User: How can an antibody grip a surface where oily side chains lie beside histidines, an arginine and exposed backbone? The target is a PDZ domain-containing protein from Rotaria.

Target sequence: MEDYLIEVNGQNIENLNHDQVVQCIRAVKHPEPLKLLVADAHTYEYYKGQKKIIHRGLPNIKVMPANRPTC

Starting antibody Fv: VH: QVQLVQSGAELKKPGASVKLSCKASGYTFTGYMMSWVKQATGQGLEWIGEIIIVLNEIYYNEKFKGRATLTADKSTSTAYMELRSLRSEDSAVYFCARTVGKYLIDIWGTGTTVTVSS VL: DIQMTQSPSSLSASVGDRVTITCKASDHISNDLAWYQQKPGQAPRLLISGASSLETGVPSRFSGSGTGKDYTLTISSLQPEDFATYYCQQYNEAPATFGGGTKVEIK

This is the structural model for those sequences.
């Protein structure tokens, strides 16, 4: 419960229910990895308190490490 | 290089439990699911279940539900499988397996041999 | 559960032979079929996904075909390093299920 998931491979999932989020993750096909946009709980509550839409351009928003190319 | 390095061989008595580890490296651990697969000596392959690591969401083969427990530690990039109430038919090599999309396995771990003997 | 029936269970062939292994699903799997190679004492290796898509680094002598319920792995010219057991796997739905394997022995 430390981090909040906001996007899956560029798709905002905040308005999706749990099963829909699972479907988004499962739709990512080989060899594409998941790319996740996350915020820690403090950051999430801060922006939600200000009624902001959370996106990668805001301070303290993390893009979980993308698959690093090896070729 | 992508690697799934599994813990060493286990020798157990019937009724015991075993917890196997699978250390991932060379890729973003939370970017994939992790499956576990059983291979008894000279036998085929049997899917135990998977964990969607980013969500901590677990799906079991009904055959193993209630005896197997899948977990993952994101901070160490390590997946675990615990199998309880061991029986002789649980003697097998157990693989962790990086999984993408539905249930496709693209990378297999090194395997851990579990021997259950009275 | 979707059952995967793989045939033959074993075969012997010479270097240079064309080898064909078949896999039949008990229900439609929409080409969500993978082929694996496993050598003794080793983990399986992904050869083909999506019924026909060759995995990076897999020799072009390996090919896959099929649709619906019937799928085929072909080795166009068998090499000594191809001595192994081959498995198909459907990944369309849980539980993921595997064929019984085909042991390929070099004469």
């Amino acid at each position: 419960m430390e981090d909040y998931l906001i996007e899956v491979n560029g798709q905002n999932i905040e308005n999706l229910n749990h099963d829909q989020v699972v479907q988004c993750i499962r739709a990512v096909k080989h060899p594409e990895p998941l790319k996740l946009l996350v915020a820690d709980a403090h950051t999430y509550e801060y922006y939600k308190g200000q009624k902001k839409i959370i996106h990668r351009g805001l301070p303290n928003i993390k893009v979980m490490p993308a698959n690093r190319p090896t070729c | 290089q992508v690697q799934l390095v599994q813990s060493g061989a286990e020798l157990k008595k019937p009724g015991a439990s075993v917890k196997l580890s699978c250390k991932a490296s060379g890729y973003t651990f939370t970017g994939y699911m992790m499956s576990w697969v059983k291979q008894a000596t000279g036998q085929g392959l049997e899917w135990i279940g998977e964990i969607i690591i980013v969500l901590n969401e677990i799906y079991y083969n009904e055959k193993f539900k209630g005896r197997a427990t899948l977990t993952a530690d994101k901070s160490t990039s390590t997946a675990y499988m615990e199998l309880r109430s061991l029986r002789s038919e649980d003697s097998a090599v157990y693989f962790c397996a990086r999984t993408v999309g539905k249930y496709l396995i693209d990378i297999w771990g090194t395997g851990t041999t579990v021997t259950v003997s009275s | 559960d979707i059952q995967m029936t793989q045939s033959p269970s074993s075969l012997s062939a010479s270097v240079g032979d064309r080898v064909t292994i078949t896999c039949k699903a008990s229900d439609h799997i929409s080409n969500d079929l993978a082929w694996y190679q496993q050598k003794p004492g080793q983990a399986p290796r992904l050869l083909i996904s999506g019924a026909s898509s060759l995995e990076t680094g897999v020799p072009s002598r390996f090919s896959g075909s099929g649709t619906g319920k019937d799928y085929t792995l072909t080795i166009s010219s068998l090499q000594p390093e191809d001595f192994a057991t081959y498995y198909c796997q459907q990944y369309n739905e849980a539980p993921a299920t595997f064929g019984g394997g085909t042991k390929v022995e070099i004469k």

Model: It has to cover the hydrophobic patches while giving buried polar groups hydrogen-bond partners. All structures and binding outcomes here are computed predictions, not measurements. Numbering is sequential along each chain, rather than an antibody scheme. Antibody residues are marked heavy or light; all others are the target's.

User: Heavy Lys102 makes a backbone hydrogen bond to target Arg26, and heavy Asp106 rests against His30. Is heavy Lys102Gln + Asp106Thr worse at binding than the starting design?

Model: Yes, it is predicted to be worse. No reliable pose emerges, so contacts cannot explain the loss.

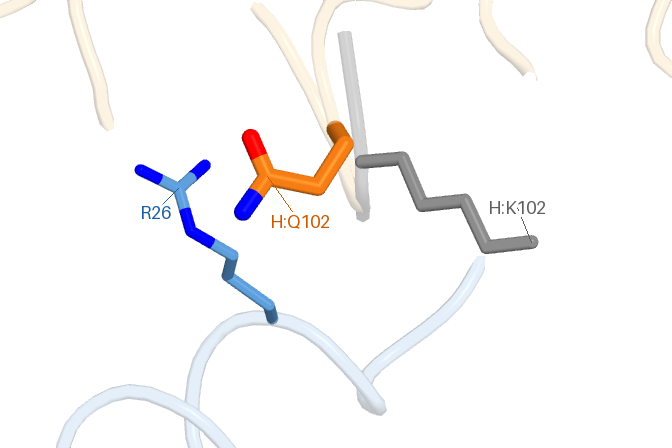
Heavy Lys102Gln overlaid on the earlier pose near target Arg26, with the old side chain gray, the new orange and the target blue. Throughout, dashed lines are the polar contacts of just the one model drawn; only those that persist from model to model count as bonds in the text.

User: Heavy Tyr59 grazes target Val22 and Arg26. Does binding rise after heavy Tyr59Arg?

Model: No, predicted binding falls, and the starting design stays. The pose is uncertain, but a positive charge near Arg26 may be repelled.

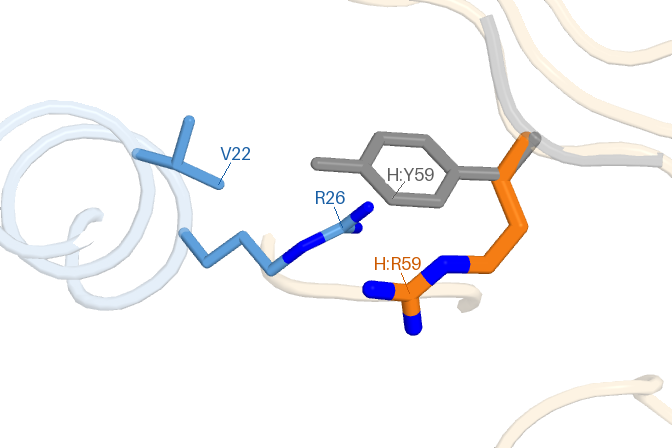
Heavy Tyr59Arg overlaid on the earlier pose near target Val22 and Arg26.

User: Heavy Thr30, in CDR-H1, hardly reaches target Leu34, Leu36 and Met64. Does heavy Thr30Met improve binding, or is it a liability?

Model: It greatly improves predicted binding and is carried forward. The methionine lies against Met64, and heavy Val54 gains contact with Leu5. A longer, flexible, nonpolar side chain probably reaches hydrophobic surface that threonine leaves uncovered.

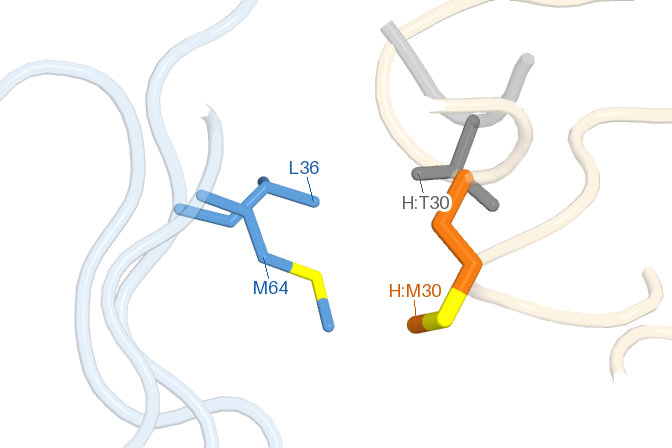
Heavy Thr30Met with target Leu36 and Met64.

User: Heavy Tyr32 sits against target Pro33, while heavy Gly101 skims Ile25, Arg26 and Val28. Is heavy Tyr32His + Gly101Ser worse than the best design so far?

Model: Yes, it is modelled as worse. The serine hydrogen-bonds to the backbone of Val28 and His30, but the histidine only brushes Leu34, and heavy Asp106 loses His30. The lost packing may outweigh the new bonds.

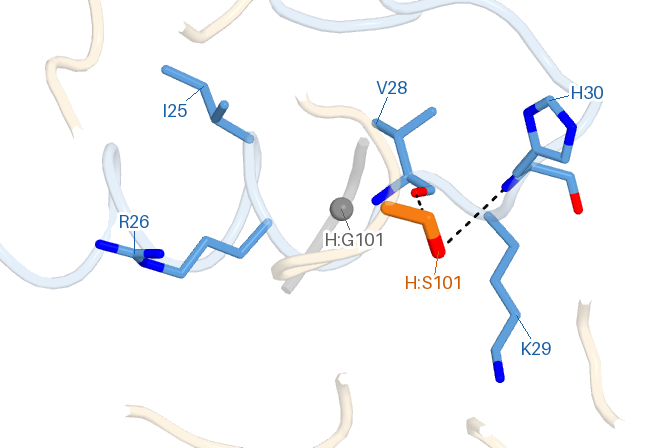
Heavy Gly101Ser with target Val28, Lys29 and His30.

User: Heavy Leu55 contacts Val21 and Ile25 on the target helix, and heavy Gly101 lies near its end. Does binding rise after heavy Leu55Tyr + Gly101Tyr?

Model: No, predicted binding falls sharply, with no dependable pose. Either bulky ring could crowd the helix.

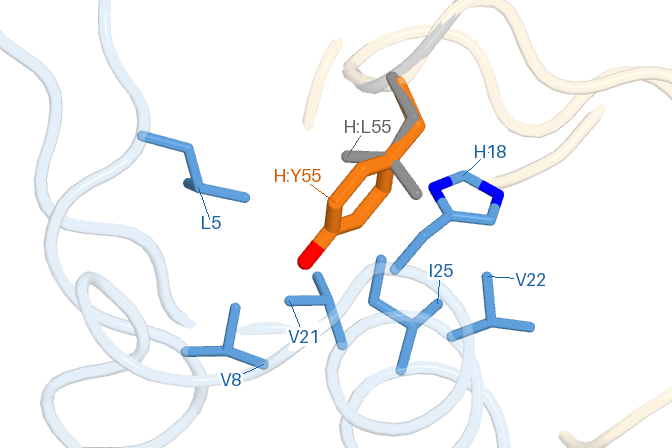
Heavy Leu55Tyr overlaid on the earlier pose near target Val21 and Ile25.

User: Heavy Gly31 now only grazes target Leu34 and Leu36, and heavy Glu57 leans on His18. Does heavy Gly31Thr + Glu57Ser improve binding, or is it a liability?

Model: It improves computed binding, and both changes are kept. The threonine makes a backbone-to-backbone hydrogen bond with Leu34 and packs against Leu34, Leu36, Met64 and Pro65. The serine hydrogen-bonds to His18, and heavy Ile52 picks up Val22. Fuller packing and a better-placed polar group may both contribute.

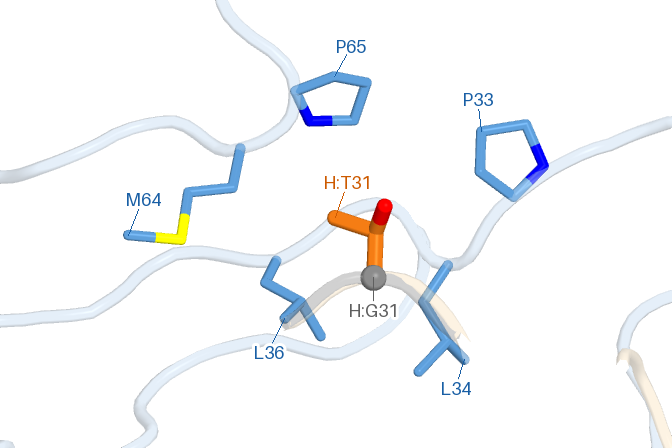
Heavy Gly31Thr with target Leu34, Leu36, Met64 and Pro65.

User: Heavy Thr31 holds those contacts, next to heavy Tyr32 on target Pro33. Is heavy Thr31Asn + Tyr32Leu worse than the best design so far?

Model: Yes, it is predicted to be far worse, and its placement is unreliable. Asparagine may be too polar for this patch, or leucine a poor substitute for a ring against proline.

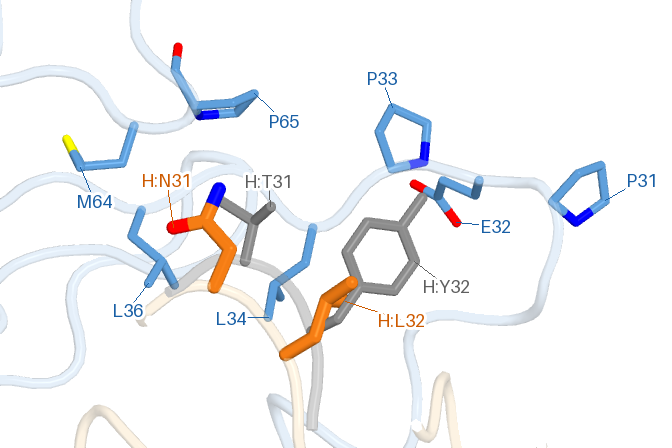
Heavy Thr31Asn + Tyr32Leu with target Pro33, Leu34 and Met64.

User: Heavy Leu55 touches target Val21 and Ile25, and heavy Val100 touches His30. Does binding rise after heavy Leu55Ile + Val100Thr?

Model: Yes, modelled binding rises, making this the best design so far. The isoleucine keeps only Ile25, and the threonine still meets His30. These contacts do not explain the gain, and neither change can take sole credit.

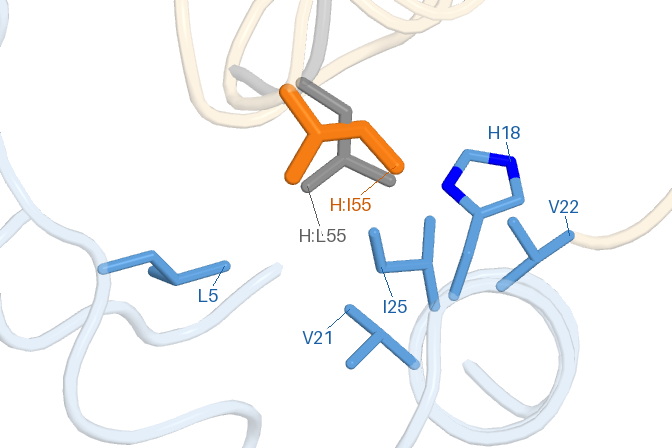
Heavy Leu55Ile with target Val21 and Ile25.

User: Heavy Ile55 rests on target Ile25, and heavy Lys102 bonds through its backbone to Arg26. Does heavy Ile55Leu + Lys102His improve binding, or is it a liability?

Model: It is a large predicted liability. The leucine reaches His18, Val21 and Ile25, while the histidine bonds to Arg26's backbone and meets Lys29. However, heavy Thr31 loses its backbone bond with Leu34, which may matter more than the added contacts.

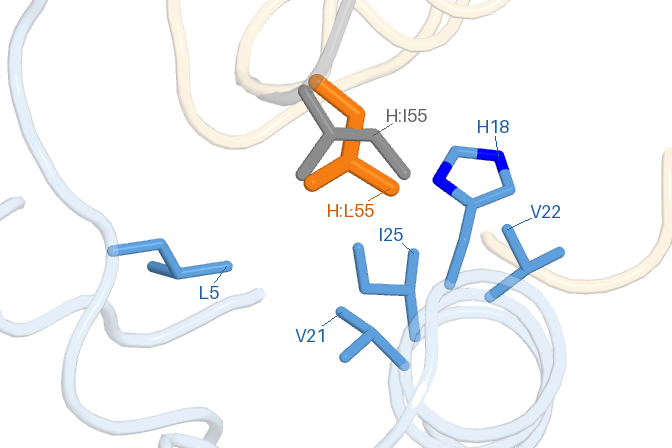
Heavy Ile55Leu with target His18, Val21 and Ile25.

User: Heavy Gly101, in CDR-H3, lightly touches target Arg26 and Val28. Is heavy Gly101Leu worse than the best design so far?

Model: Yes, it is computed to be worse. The leucine contacts Ala27, and heavy Lys102's bond shifts to Arg26's backbone. Glycine may allow a loop shape that other residues resist, which would also fit the serine and tyrosine variants.

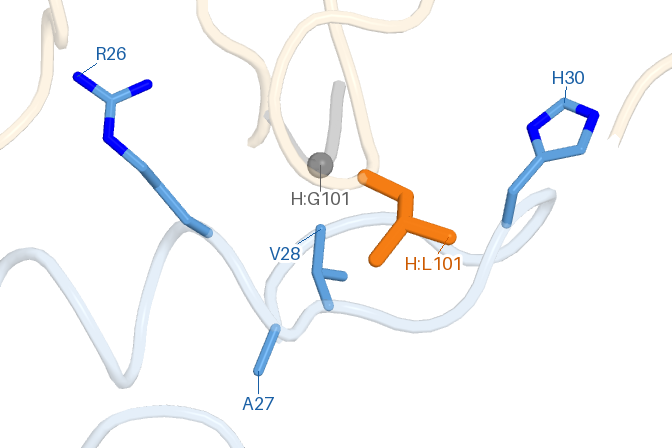
Heavy Gly101Leu with target Arg26, Ala27 and Val28.

User: Heavy Thr31 bonds to target Leu34 and contacts Met64 and Pro65, while heavy Ile55 covers Ile25. Does binding rise after heavy Thr31His + Ile55Leu?

Model: No, it is expected to fall steeply. The histidine contacts Leu36, Met64, Pro65 and Ala66 but lacks the Leu34 bond; the leucine adds Val21. Heavy Thr28, heavy Tyr32 and heavy Ile52 lose Pro65, Pro33 and Ile25, respectively. The larger ring may displace CDR-H1, though the leucine could share the blame.

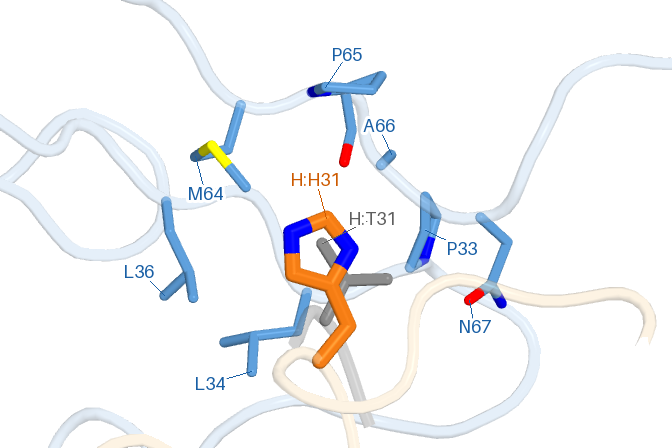
Heavy Thr31His with target Leu34, Leu36, Met64, Pro65 and Ala66.

User: Heavy Tyr32 lies on target Pro33 and bonds to Pro31's backbone; heavy Ile55 meets Ile25. Does heavy Tyr32Leu + Ile55Arg improve binding, or is it a liability?

Model: It is a major liability in the predictions, with no trustworthy pose. Leucine cannot supply tyrosine's hydroxyl, and arginine would put charge against a hydrophobic helix face; either could hurt.

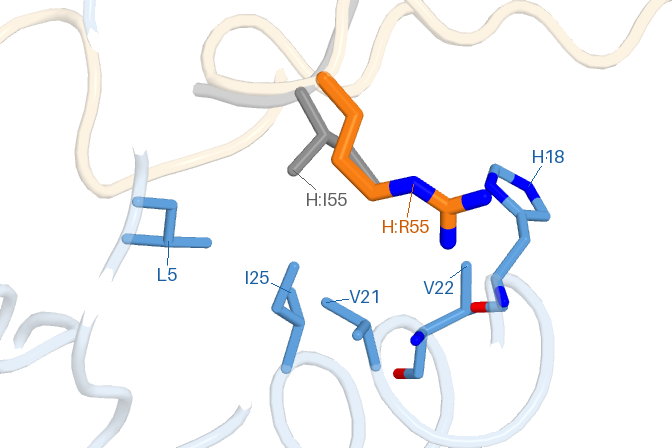
Heavy Ile55Arg overlaid on the earlier pose near target Val21 and Ile25.

User: Heavy Val54 nestles against target Leu5 and Leu36, and heavy Lys102 bonds to Arg26. Is heavy Val54Gln + Lys102Leu worse than the best design so far?

Model: Yes, predicted binding is much worse. The pose is unresolved, but burying an amide between leucines could be costly, as could losing the lysine.

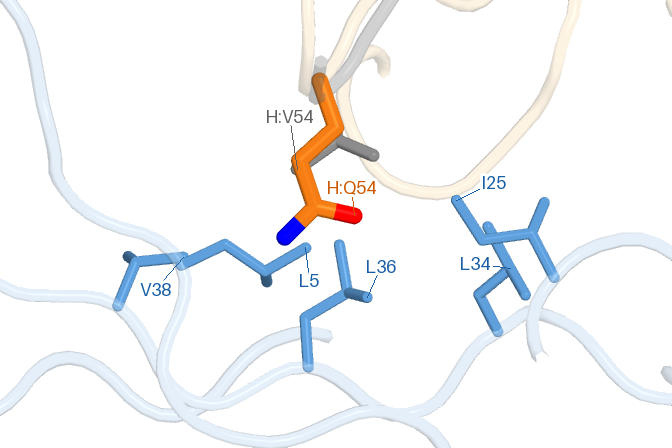
Heavy Val54Gln overlaid on the earlier pose near target Leu5 and Leu36.

User: Heavy Leu104 presses against target His30. Does binding rise after heavy Leu104Thr?

Model: No, computed binding drops greatly. The threonine still touches His30, heavy Thr100 gains a hydrogen bond to it, and heavy Ile55 adds Val21, so the contacts leave the loss unexplained. Leucine may better shield the ring or support the loop.

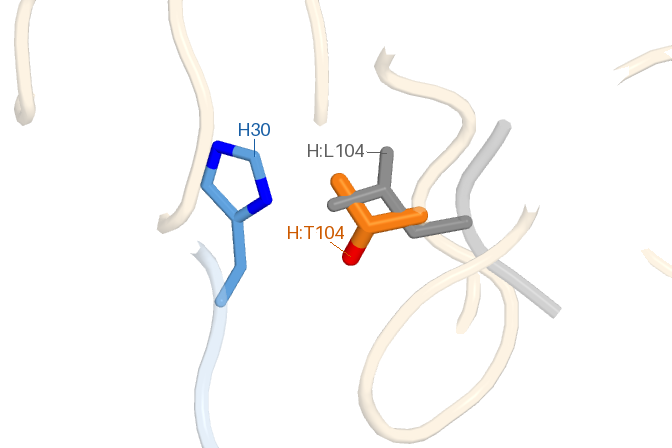
Heavy Leu104Thr with target His30.

User: Heavy Tyr59 skims target His18, Val22 and Arg26, and heavy Lys102 bonds to Arg26. Does heavy Tyr59Leu + Lys102Trp improve binding, or is it a liability?

Model: It is modelled as a severe liability. The leucine only grazes Arg26, while the tryptophan lies against that residue and bonds to its backbone. Nothing in these contacts clearly accounts for so large a loss.

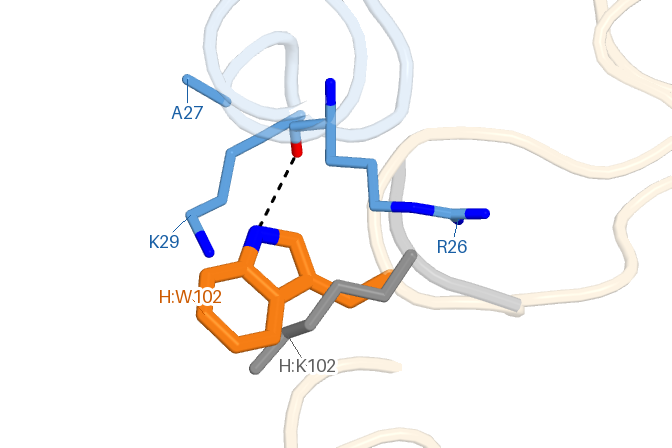
Heavy Lys102Trp with target Arg26, Ala27 and Lys29.

User: Heavy Lys102 and heavy Tyr103 both hydrogen-bond to target Arg26, and the tyrosine also packs against it. Is heavy Lys102Thr + Tyr103Ile worse than the best design so far?

Model: Yes, it is predicted to be worse. Both new residues scarcely reach Arg26. Heavy Gly101 gains a backbone bond with Val28, apparently too little to offset the looser hold on the arginine.

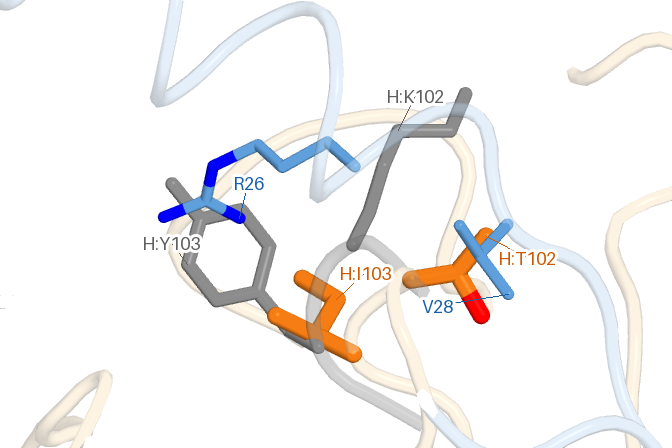
Heavy Lys102Thr + Tyr103Ile with target Arg26 and Val28.

User: Which design is best overall?

Model: The one carrying heavy Thr30Met + Gly31Thr + Leu55Ile + Glu57Ser + Val100Thr. It is predicted to bind far better than the start, with a confidently modelled interface.

Final sequence: VH: QVQLVQSGAELKKPGASVKLSCKASGYTFMTYMMSWVKQATGQGLEWIGEIIIVINSIYYNEKFKGRATLTADKSTSTAYMELRSLRSEDSAVYFCARTTGKYLIDIWGTGTTVTVSS VL: DIQMTQSPSSLSASVGDRVTITCKASDHISNDLAWYQQKPGQAPRLLISGASSLETGVPSRFSGSGTGKDYTLTISSLQPEDFATYYCQQYNEAPATFGGGTKVEIK

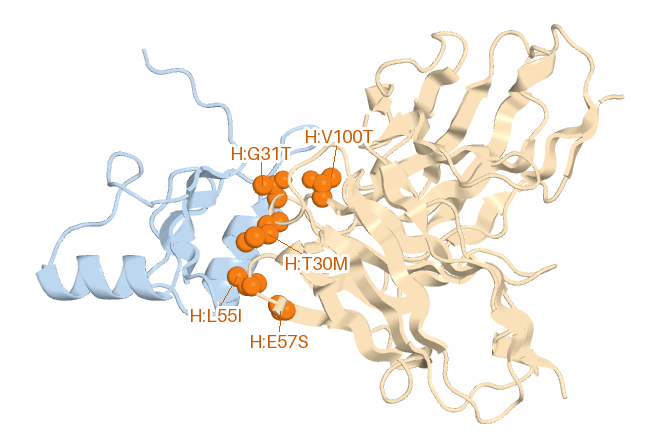
The final complex, with the target pale blue, the antibody pale orange and the changed side chains as orange spheres.

User: What does this target want from a binder?

Model: The predictions favor nonpolar cover for its strands and neighboring prolines: a long, flexible heavy Met30 on Met64, a compact heavy Thr31 whose backbone pairs with Leu34, an aromatic heavy Tyr32 on Pro33, and heavy Val54 against Leu5 and Leu36. Only the methionine's benefit is shown in isolation.

On the helix, they favor medium-sized hydrophobic residues, with heavy Met33, heavy Ile52 and heavy Ile55 around Ile25. Polar partners flank these: heavy Ser57 bonds to His18, while Arg26 takes a salt bridge from heavy Glu50 and hydrogen bonds from heavy Lys102 and heavy Tyr103. Target His30 is surrounded by heavy Thr100, heavy Leu104, heavy Asp106 and light Glu55.

The predictions disfavor arginine at heavy 59, leucine in place of heavy Gly101, and threonine at heavy 104. Every variant replacing heavy Tyr32 or heavy Lys102 also fares worse, as do those with polar or charged groups at heavy 54 or 55, though that evidence comes from paired changes. Extra contacts alone do not ensure better predicted binding.